Nanobody variants against a Vibrio regulator

The target is a regulator protein from Vibrio, possibly a single domain of it. The binding site is a largely helical surface that mixes charged and hydrophobic side chains, together with the loop at the target's C-terminus. The binder is a 121-residue nanobody (VHH).

Target sequence: MVEEFKEELDISVFENNIHQIRKKKNIGIHQLKLMYKTGEELYNSYQLKEAETLFQAYTVLNPYDHRGPGCLASIYLEQGRYKQALDTLKILRSFPTCHLDEVFINISLCHYKLEQHDDAVSVLMVVKKDTLNTFYQTRYDYLKSQLNPYLSGACFLA

Starting nanobody sequence: QVQLQESGGGLVQPGGSLRLSCAASGFSITSGVMSWVRQAPGEGREWVSFILRYDGSTYYADSVKGRFTIARDNVKNTLYLLMDSLKSDDTAVYYCAKRTQLLGGLYRYYWGQGTQVTVSS

Backbone model:
């Protein structure tokens, strides 16, 4: 009760601080949309450092939009920054609006690249492959082939 | 020698709560992925939850998400499953499991003997 109340109060203070920053900086919904669109253009032009800076700011100013962490995770993956990608993906997975199986594929990829094979296999095992688009089905198949020695024992759980 | 011993099962009414424990010996519970798996009468084994070795992230089956919590106590070398809002569909034998990579890339699961959970009005 007391700890839950303190946590709820802390969240309310955090939300109020973001609201005050938006008002002080004159940041409205149209400015947030422009930031997102600009970040996308930077990413698509392979200007990843600039895109990262912009999406970091976007994520602070719009903390309830899963696309902020989503775009950051994509940038970190493209750059081979697997520890940072993993940390960002763990935040992303908490959003009810994210595609969990895609997030799990990317988490498994990060664990694989970090040579954490037990964790990579465990996460891959719970991915629902039939919910994935072609891009992520390809990534699933890649991970399955690379983790094959570690998968053979785990498959008997399913 | 790897050993796992579950406890804390029992008979509860729907909506009730239980805490399962899995005492581990012969290994550290941080040395591999630790899991809870259940088997209802006449059915195959169903994974319930696991906790990752390296980063400690937790995963839950859709059927228990939001109701169950997996935790480990590294000091007591014990794995827990906190079960809230229990339903009749949760009736099963609950097993603690450890996945161990054998030489040559094969895996073996070590299982406890299980603890019965019965949810009945």
């Amino acid at each position: 009760m007391v700890e839950e109340f303190k946590e709820e109060l802390d969240i309310s203070v955090f939300e109020n601080n973001i609201h005050q920053i938006r008002k002080k900086k004159n940041i409205g919904i149209h400015q947030l949309k422009l930031m997102y669109k600009t970040g996308e253009e930077l990413y698509n032009s392979y200007q990843l450092k600039e895109a990262e800076t912009l999406f970091q700011a976007y994520t602070v100013l719009n903390p309830y939009d899963h696309r902020g962490p989503g775009c950051l995770a994509s940038i970190y993956l493209e750059q081979g920054r697997y520890k940072q990608a993993l940390d960002t993906l763990k935040i992303l997975r908490s959003f009810p609006t994210c595609h969990l199986d895609e997030v799990f594929i990317n988490i498994s990829l990060c664990h694989y690249k970090l040579e954490q094979h037990d964790d990579a296999v465990s996460v891959l095992m719970v991915v629902k492959k039939d919910t994935l688009n072609t891009f992520y089905q390809t990534r699933y198949d890649y991970l399955k082939s690379q983790l094959n020695p570690y998968l053979s024992g785990a498959c008997f759980l399913a | 020698q790897v050993q796992l011993q579950e406890s804390g099962g029992g008979l509860v009414q729907p909506g009730g709560s239980l805490r399962l424990s899995c005492a581990a010996s012969g290994f550290s519970i941080t040395s591999g992925v630790m899991s809870w798996v259940r088997q209802a009468p006449g059915e195959g084994r169903e994974w319930v939850s696991f906790i990752l070795r390296y980063d400690g992230s937790t995963y839950y089956a859709d059927s228990v998400k939001g109701r169950f919590t997996i935790a480990r106590d590294n000091v007591k070398n014990t794995l827990y499953l906190l079960m809230d809002s229990l339903k009749s569909d949760d009736t099963a034998v609950y097993y603690c499991a450890k996945r161990t990579q054998l030489l040559g890339g094969l895996y073996r699961y070590y299982w406890g003997q299980g603890t019965q959970v019965t949810v009945s009005s």

All structures and effects on binding described here come from computation, and none is measured in the laboratory. Residues are numbered sequentially along each chain, not by an antibody scheme. Each step makes one mutation in the baseline, the best nanobody so far, and is compared with it.

Step 1. Mutating tyrosine 107 to leucine in CDR3 makes predicted affinity rise. The tyrosine hydrogen bonds to target Asp118 and rests against Tyr150 and Gly153. Leucine gives up that bond but nestles among target His117, Asp118, Val121 and Tyr150, and its backbone pairs with that of Tyr150. Nearby, binder Gln101 leaves Tyr150 and gains hydrogen bonds to the target backbone at Glu115 and His117. The smaller side chain probably lets CDR3 settle more closely. Leu107 joins the baseline.

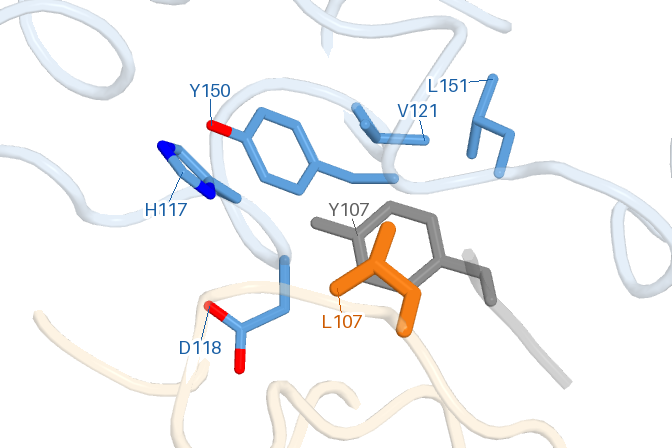
Tyrosine 107 (gray) to leucine (orange), with the old binder laid onto the new pose and target His117, Asp118, Val121 and Tyr150 in blue. Throughout, dashed lines are the polar contacts of just the one model drawn; only those that persist from model to model count as bonds in the text.

Step 2. With tyrosine 54 to serine in CDR2, predicted affinity rises sharply. The ring's packing against target Gln116 and Asp119 is lost, but serine keeps the backbone hydrogen bond to Asp119 and also bonds to it through its hydroxyl. Binder Asp55 trades contact with target His111 for a salt bridge to Lys90 and no longer sits near the like charge of Asp119, while binder Trp47 and Phe50 reach target Met125. Both the new bonding and the relief of repulsion may contribute. Ser54 is carried forward.

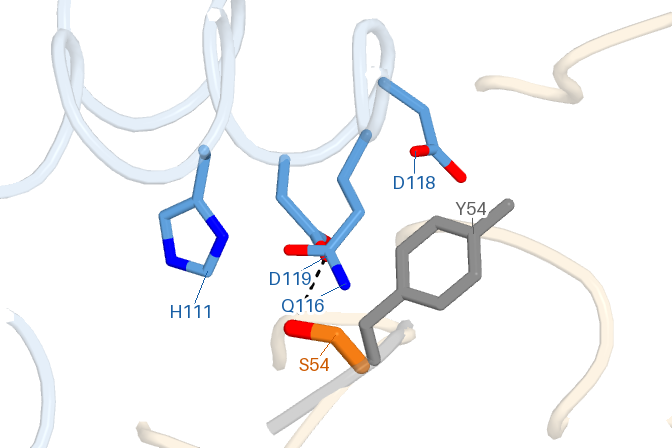
Tyrosine 54 to serine, beside target His111, Gln116, Asp118 and Asp119.

Step 3. Changing arginine 53 to serine in CDR2 causes a large fall in predicted affinity. Arginine lies along target Asp118 and forms a salt bridge with it, while its backbone bonds to Asp119. The variant has no reliably modelled binding position, plausibly because a short, neutral side chain cannot replace the charge pairing at this acidic patch. The baseline keeps Arg53.

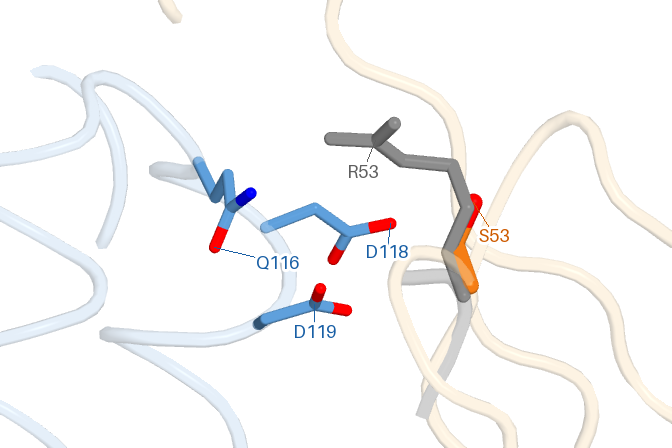
Arginine 53 to serine, with target Gln116, Asp118 and Asp119.

Step 4. On mutation of glutamine 101 to serine in CDR3, predicted affinity falls steeply. Glutamine hydrogen bonds to the target backbone at Glu115, His117 and Asp118, and lies against the latter two. The serine variant cannot be placed on the target with confidence. A short hydroxyl probably cannot span the backbone groups that the longer amide reaches, and the mutation is dropped.

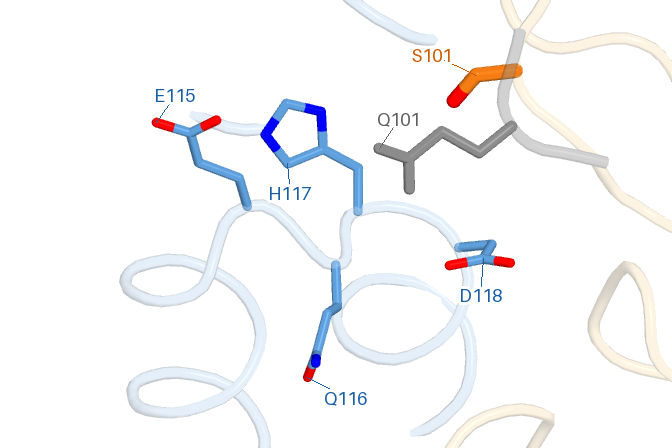
Glutamine 101 to serine, laid onto the baseline pose beside target Glu115, Gln116, His117 and Asp118.

Step 5. Glycine 104 to glutamate, also in CDR3, makes predicted affinity fall. Either residue only grazes target Tyr150, so the contacts do not explain the loss. The loop may need glycine's backbone freedom, and Gly104 stays.

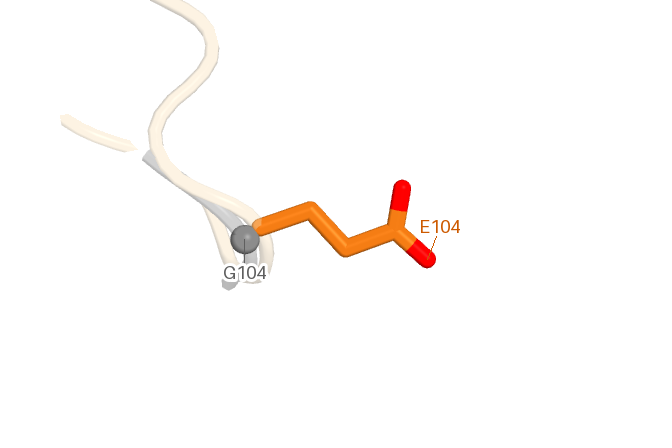
Glycine 104 to glutamate, with no target residue close enough to draw.

Step 6. After phenylalanine 50 to glutamine in CDR2, predicted affinity falls far below the baseline. The ring covers Ser122, Met125 and Val126 on a target helix, and the variant yields no dependable complex. A polar amide is likely a poor partner for this mostly hydrophobic patch. Phe50 is retained.

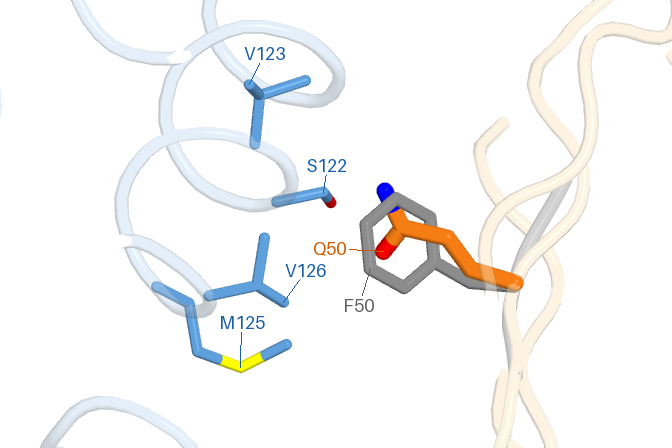
Phenylalanine 50 to glutamine, laid onto the baseline pose beside target Ser122, Val123, Met125 and Val126.

Step 7. In CDR1, glycine 32 to aspartate brings a sharp fall in predicted affinity. Glycine sits at the edge of contact with target Asp118, and the variant's placement is uncertain. Aspartate would add bulk and a negative charge near that carboxylate, so crowding or repulsion could be responsible. The baseline is unchanged.

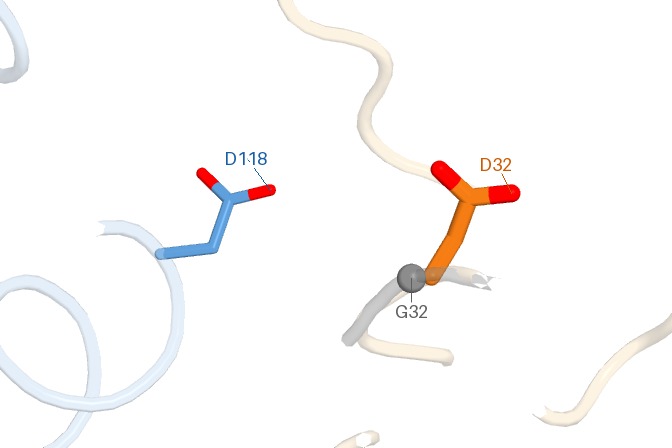
Glycine 32 to aspartate, next to target Asp118.

Step 8. With tyrosine 109 to aspartate in CDR3, predicted affinity rises. Tyrosine only brushes target Cys155, whereas aspartate sits against it and hydrogen bonds to the backbone of Phe156. Binder framework residues Val37, Arg45 and Trp111 gain packing against Phe156, although binder Arg99 loses its packing with target Val121, as does Leu107 with Tyr150. A compact hydrogen bond acceptor seems to help hold the target's tail against the framework. Asp109 enters the baseline.

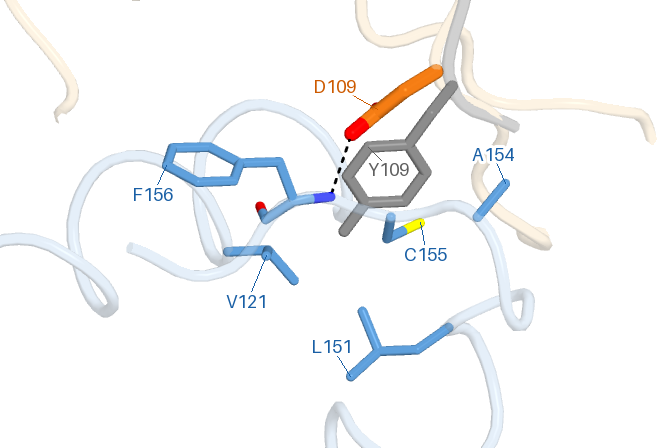
Tyrosine 109 to aspartate, with target Val121, Leu151, Ala154, Cys155 and Phe156.

Step 9. Mutating phenylalanine 50 to serine makes predicted affinity fall steeply. No trustworthy arrangement of the complex emerges. Serine is both small and polar, so it would presumably leave target Ser122, Met125 and Val126 without the cover that the ring provides. The mutation is set aside.

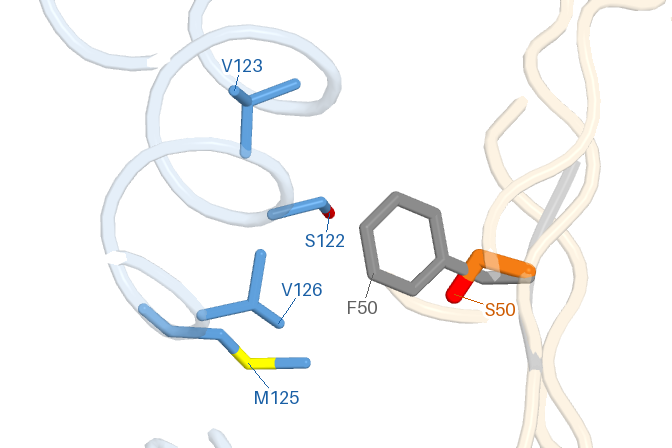
Phenylalanine 50 to serine, laid onto the baseline pose near target Ser122, Val123, Met125 and Val126.

Step 10. Arginine 108 to tryptophan in CDR3 gives a large fall in predicted affinity. Arginine makes only glancing contact with target Ser152 and Cys155, so lost contacts do not account for the variant's lack of a well-defined binding position. The bulky indole might disturb the loop between binder Leu107 and Asp109. Arg108 remains.

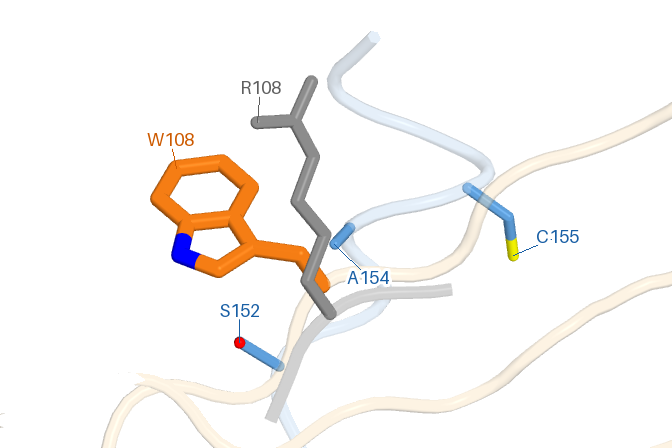
Arginine 108 to tryptophan, near target Ser152, Ala154 and Cys155.

Step 11. When the mutation is glutamine 101 to glycine, predicted affinity falls sharply. The complex cannot be modelled with confidence. Glycine has no side chain to bond with the target backbone at Glu115, His117 and Asp118, and it may also loosen CDR3. The baseline keeps Gln101.

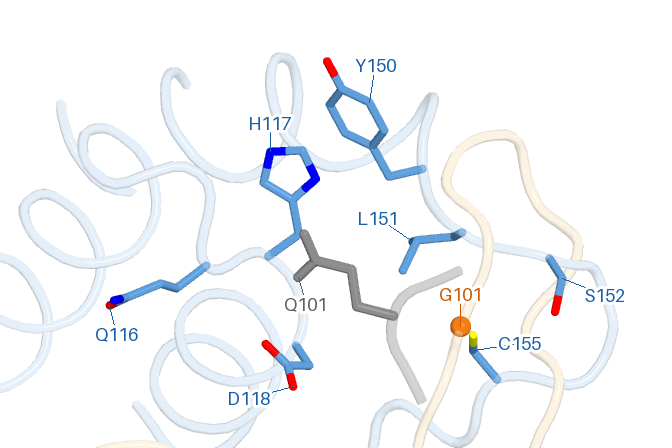
Glutamine 101 to glycine, laid onto the baseline pose among target residues including His117, Asp118 and Tyr150.

Step 12. Changing valine 33 to alanine in CDR1 makes predicted affinity fall. Valine fits against target Asp118, Asp119 and Ser122, while alanine hardly reaches them. The branched side chain appears to fill space against the helix, which can matter even beside polar residues. Val33 is kept.

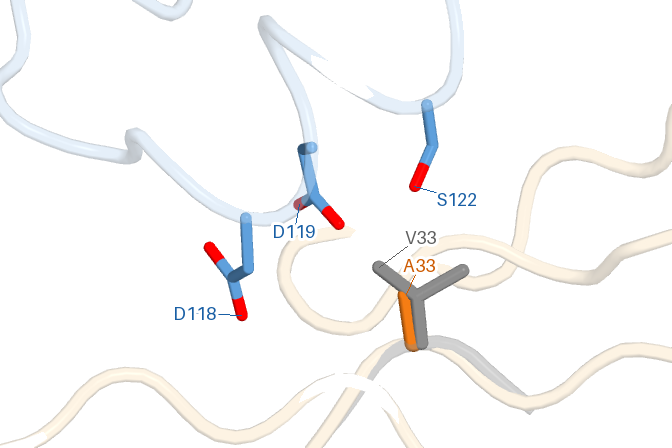
Valine 33 to alanine, facing target Asp118, Asp119 and Ser122.

Step 13. For serine 54 to asparagine, predicted affinity falls by a wide margin. Serine bonds to target Asp119 through both backbone and side chain, and the variant has no reliable placement. Since tyrosine also fares much worse than serine here, the position probably needs small size as well as the ability to hydrogen bond. Ser54 stays.

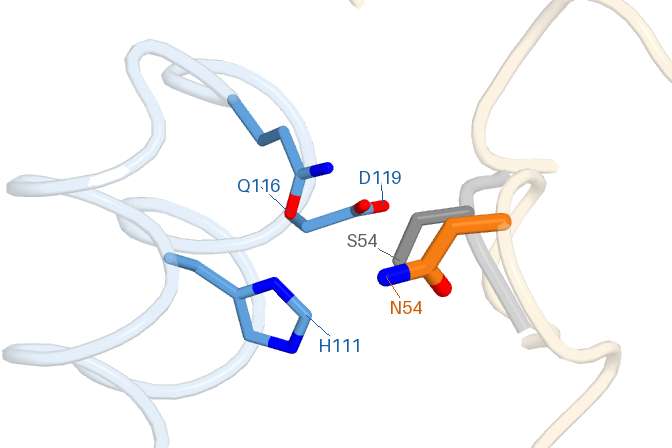
Serine 54 to asparagine, laid onto the baseline pose beside target His111, Gln116 and Asp119.

Step 14. Leucine 52 to phenylalanine in CDR2 produces a steep fall in predicted affinity. Leucine is tucked against target His111, Asp119 and Val123, and how the variant would sit is unresolved. Both residues are hydrophobic, which suggests that the larger, rigid ring does not fit the space. Leu52 is retained.

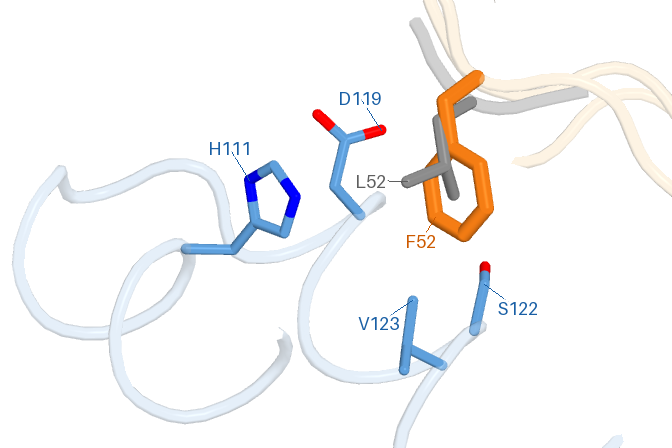
Leucine 52 to phenylalanine, laid onto the baseline pose with target His111, Asp119, Ser122 and Val123.

Step 15. Arginine 53 to serine, now in the baseline carrying Asp109, again makes predicted affinity fall sharply. Serine holds no consistent contact with the target, so the salt bridge to Asp118 and the backbone bond to Asp119 are gone. The nanobody shifts, parting its Val37 and Arg45 from target Phe156 and its Trp47 from Met125. Arg53 apparently helps orient the whole binder, and it is kept.

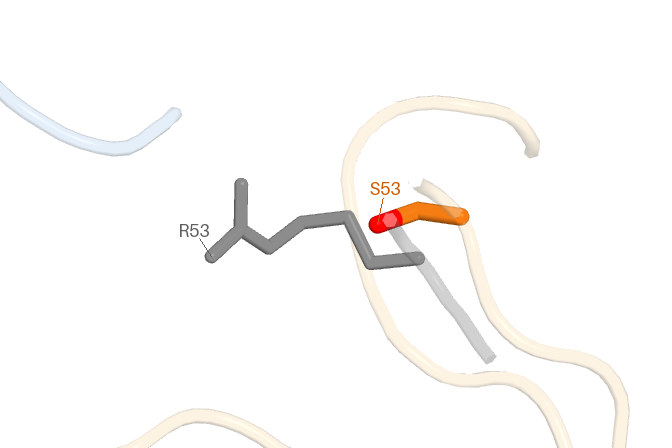
Arginine 53 to serine, with the old binder laid onto the new pose and no target residue near enough to draw.

Step 16. With phenylalanine 50 to methionine, predicted affinity falls a long way. Methionine is hydrophobic and could in principle cover target Ser122, Met125 and Val126, yet no convincing complex results. Taken with glutamine and serine, this suggests that the patch needs the broad, rigid face of a ring. The baseline keeps Phe50.

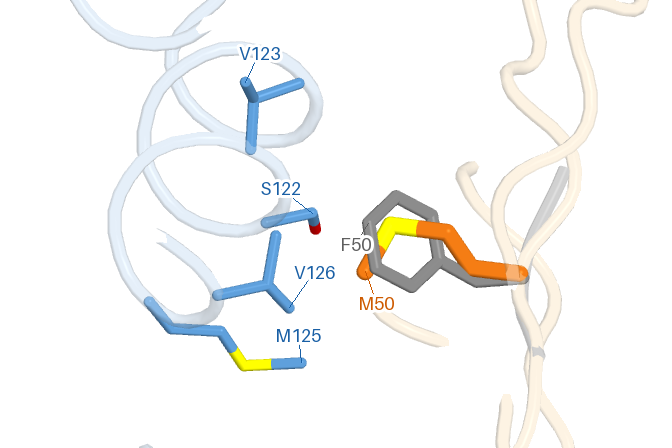
Phenylalanine 50 to methionine, laid onto the baseline pose by target Ser122, Val123, Met125 and Val126.

Step 17. Mutating glutamine 101 to asparagine leads to a large fall in predicted affinity. The amide is now one methylene closer to its own backbone, and the bonds to target Glu115, His117 and Asp118 give way to no stable contact. The nanobody moves and loses framework packing against target Phe156 and Met125. As with serine and glycine, insufficient reach is the likely cause. Gln101 remains.

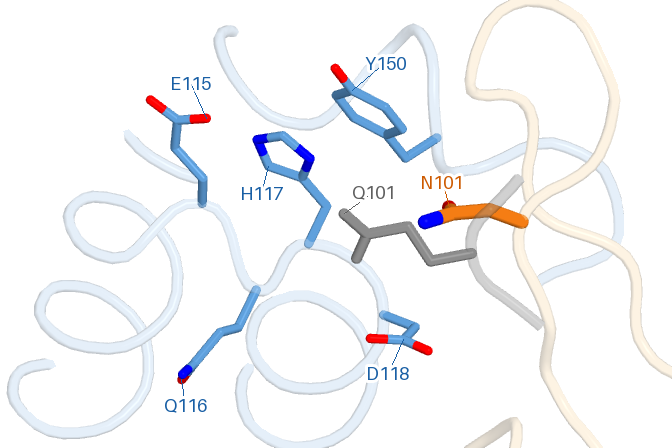
Glutamine 101 to asparagine, with target Glu115, Gln116, His117, Asp118 and Tyr150.

The best design is the baseline from step 8, which combines tyrosine 107 to leucine, tyrosine 54 to serine and tyrosine 109 to aspartate. Its predicted affinity is far above that of the start, and its interface is modelled with confidence.

Final nanobody sequence: QVQLQESGGGLVQPGGSLRLSCAASGFSITSGVMSWVRQAPGEGREWVSFILRSDGSTYYADSVKGRFTIARDNVKNTLYLLMDSLKSDDTAVYYCAKRTQLLGGLLRDYWGQGTQVTVSS

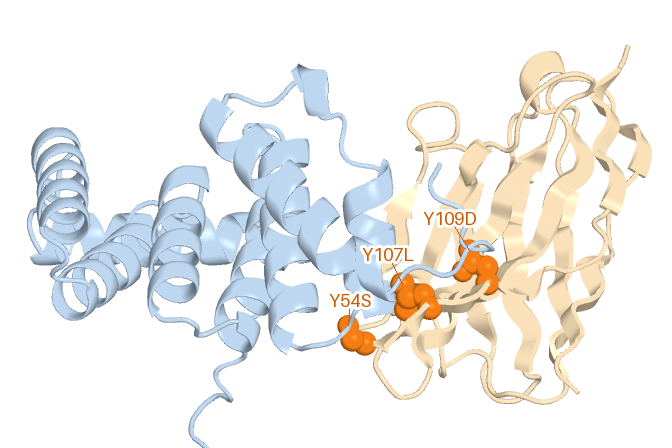
The whole final complex, with the target in pale blue, the binder in pale orange and the side chains that differ from the start as orange spheres.

The predictions favor a binder that meets the target's acidic stretch, Glu115 to Asp119, with polar groups of closely matched length. That means arginine at binder position 53 for the salt bridge to Asp118, a small hydroxyl at 54 for Asp119, and glutamine's full reach at 101 for the target backbone. Along the adjoining helical surface, they favor well-fitted hydrophobic residues: valine at 33, leucine at 52, and phenylalanine at 50 over target Met125 and Val126. Toward the target's tail, leucine at 107 and aspartate at 109 are preferred to tyrosines, with binder Val37, Arg45 and Trp111 gathered around target Phe156.

The changes to avoid, by the same predictions, are shortening binder residues 33, 53 or 101, replacing the ring at 50 with a polar or flexible chain, and enlarging 52 or 54. Acidic residues in place of Gly32 or Gly104 and tryptophan at 108 also lower predicted affinity, so a position with little target contact is not necessarily free to change.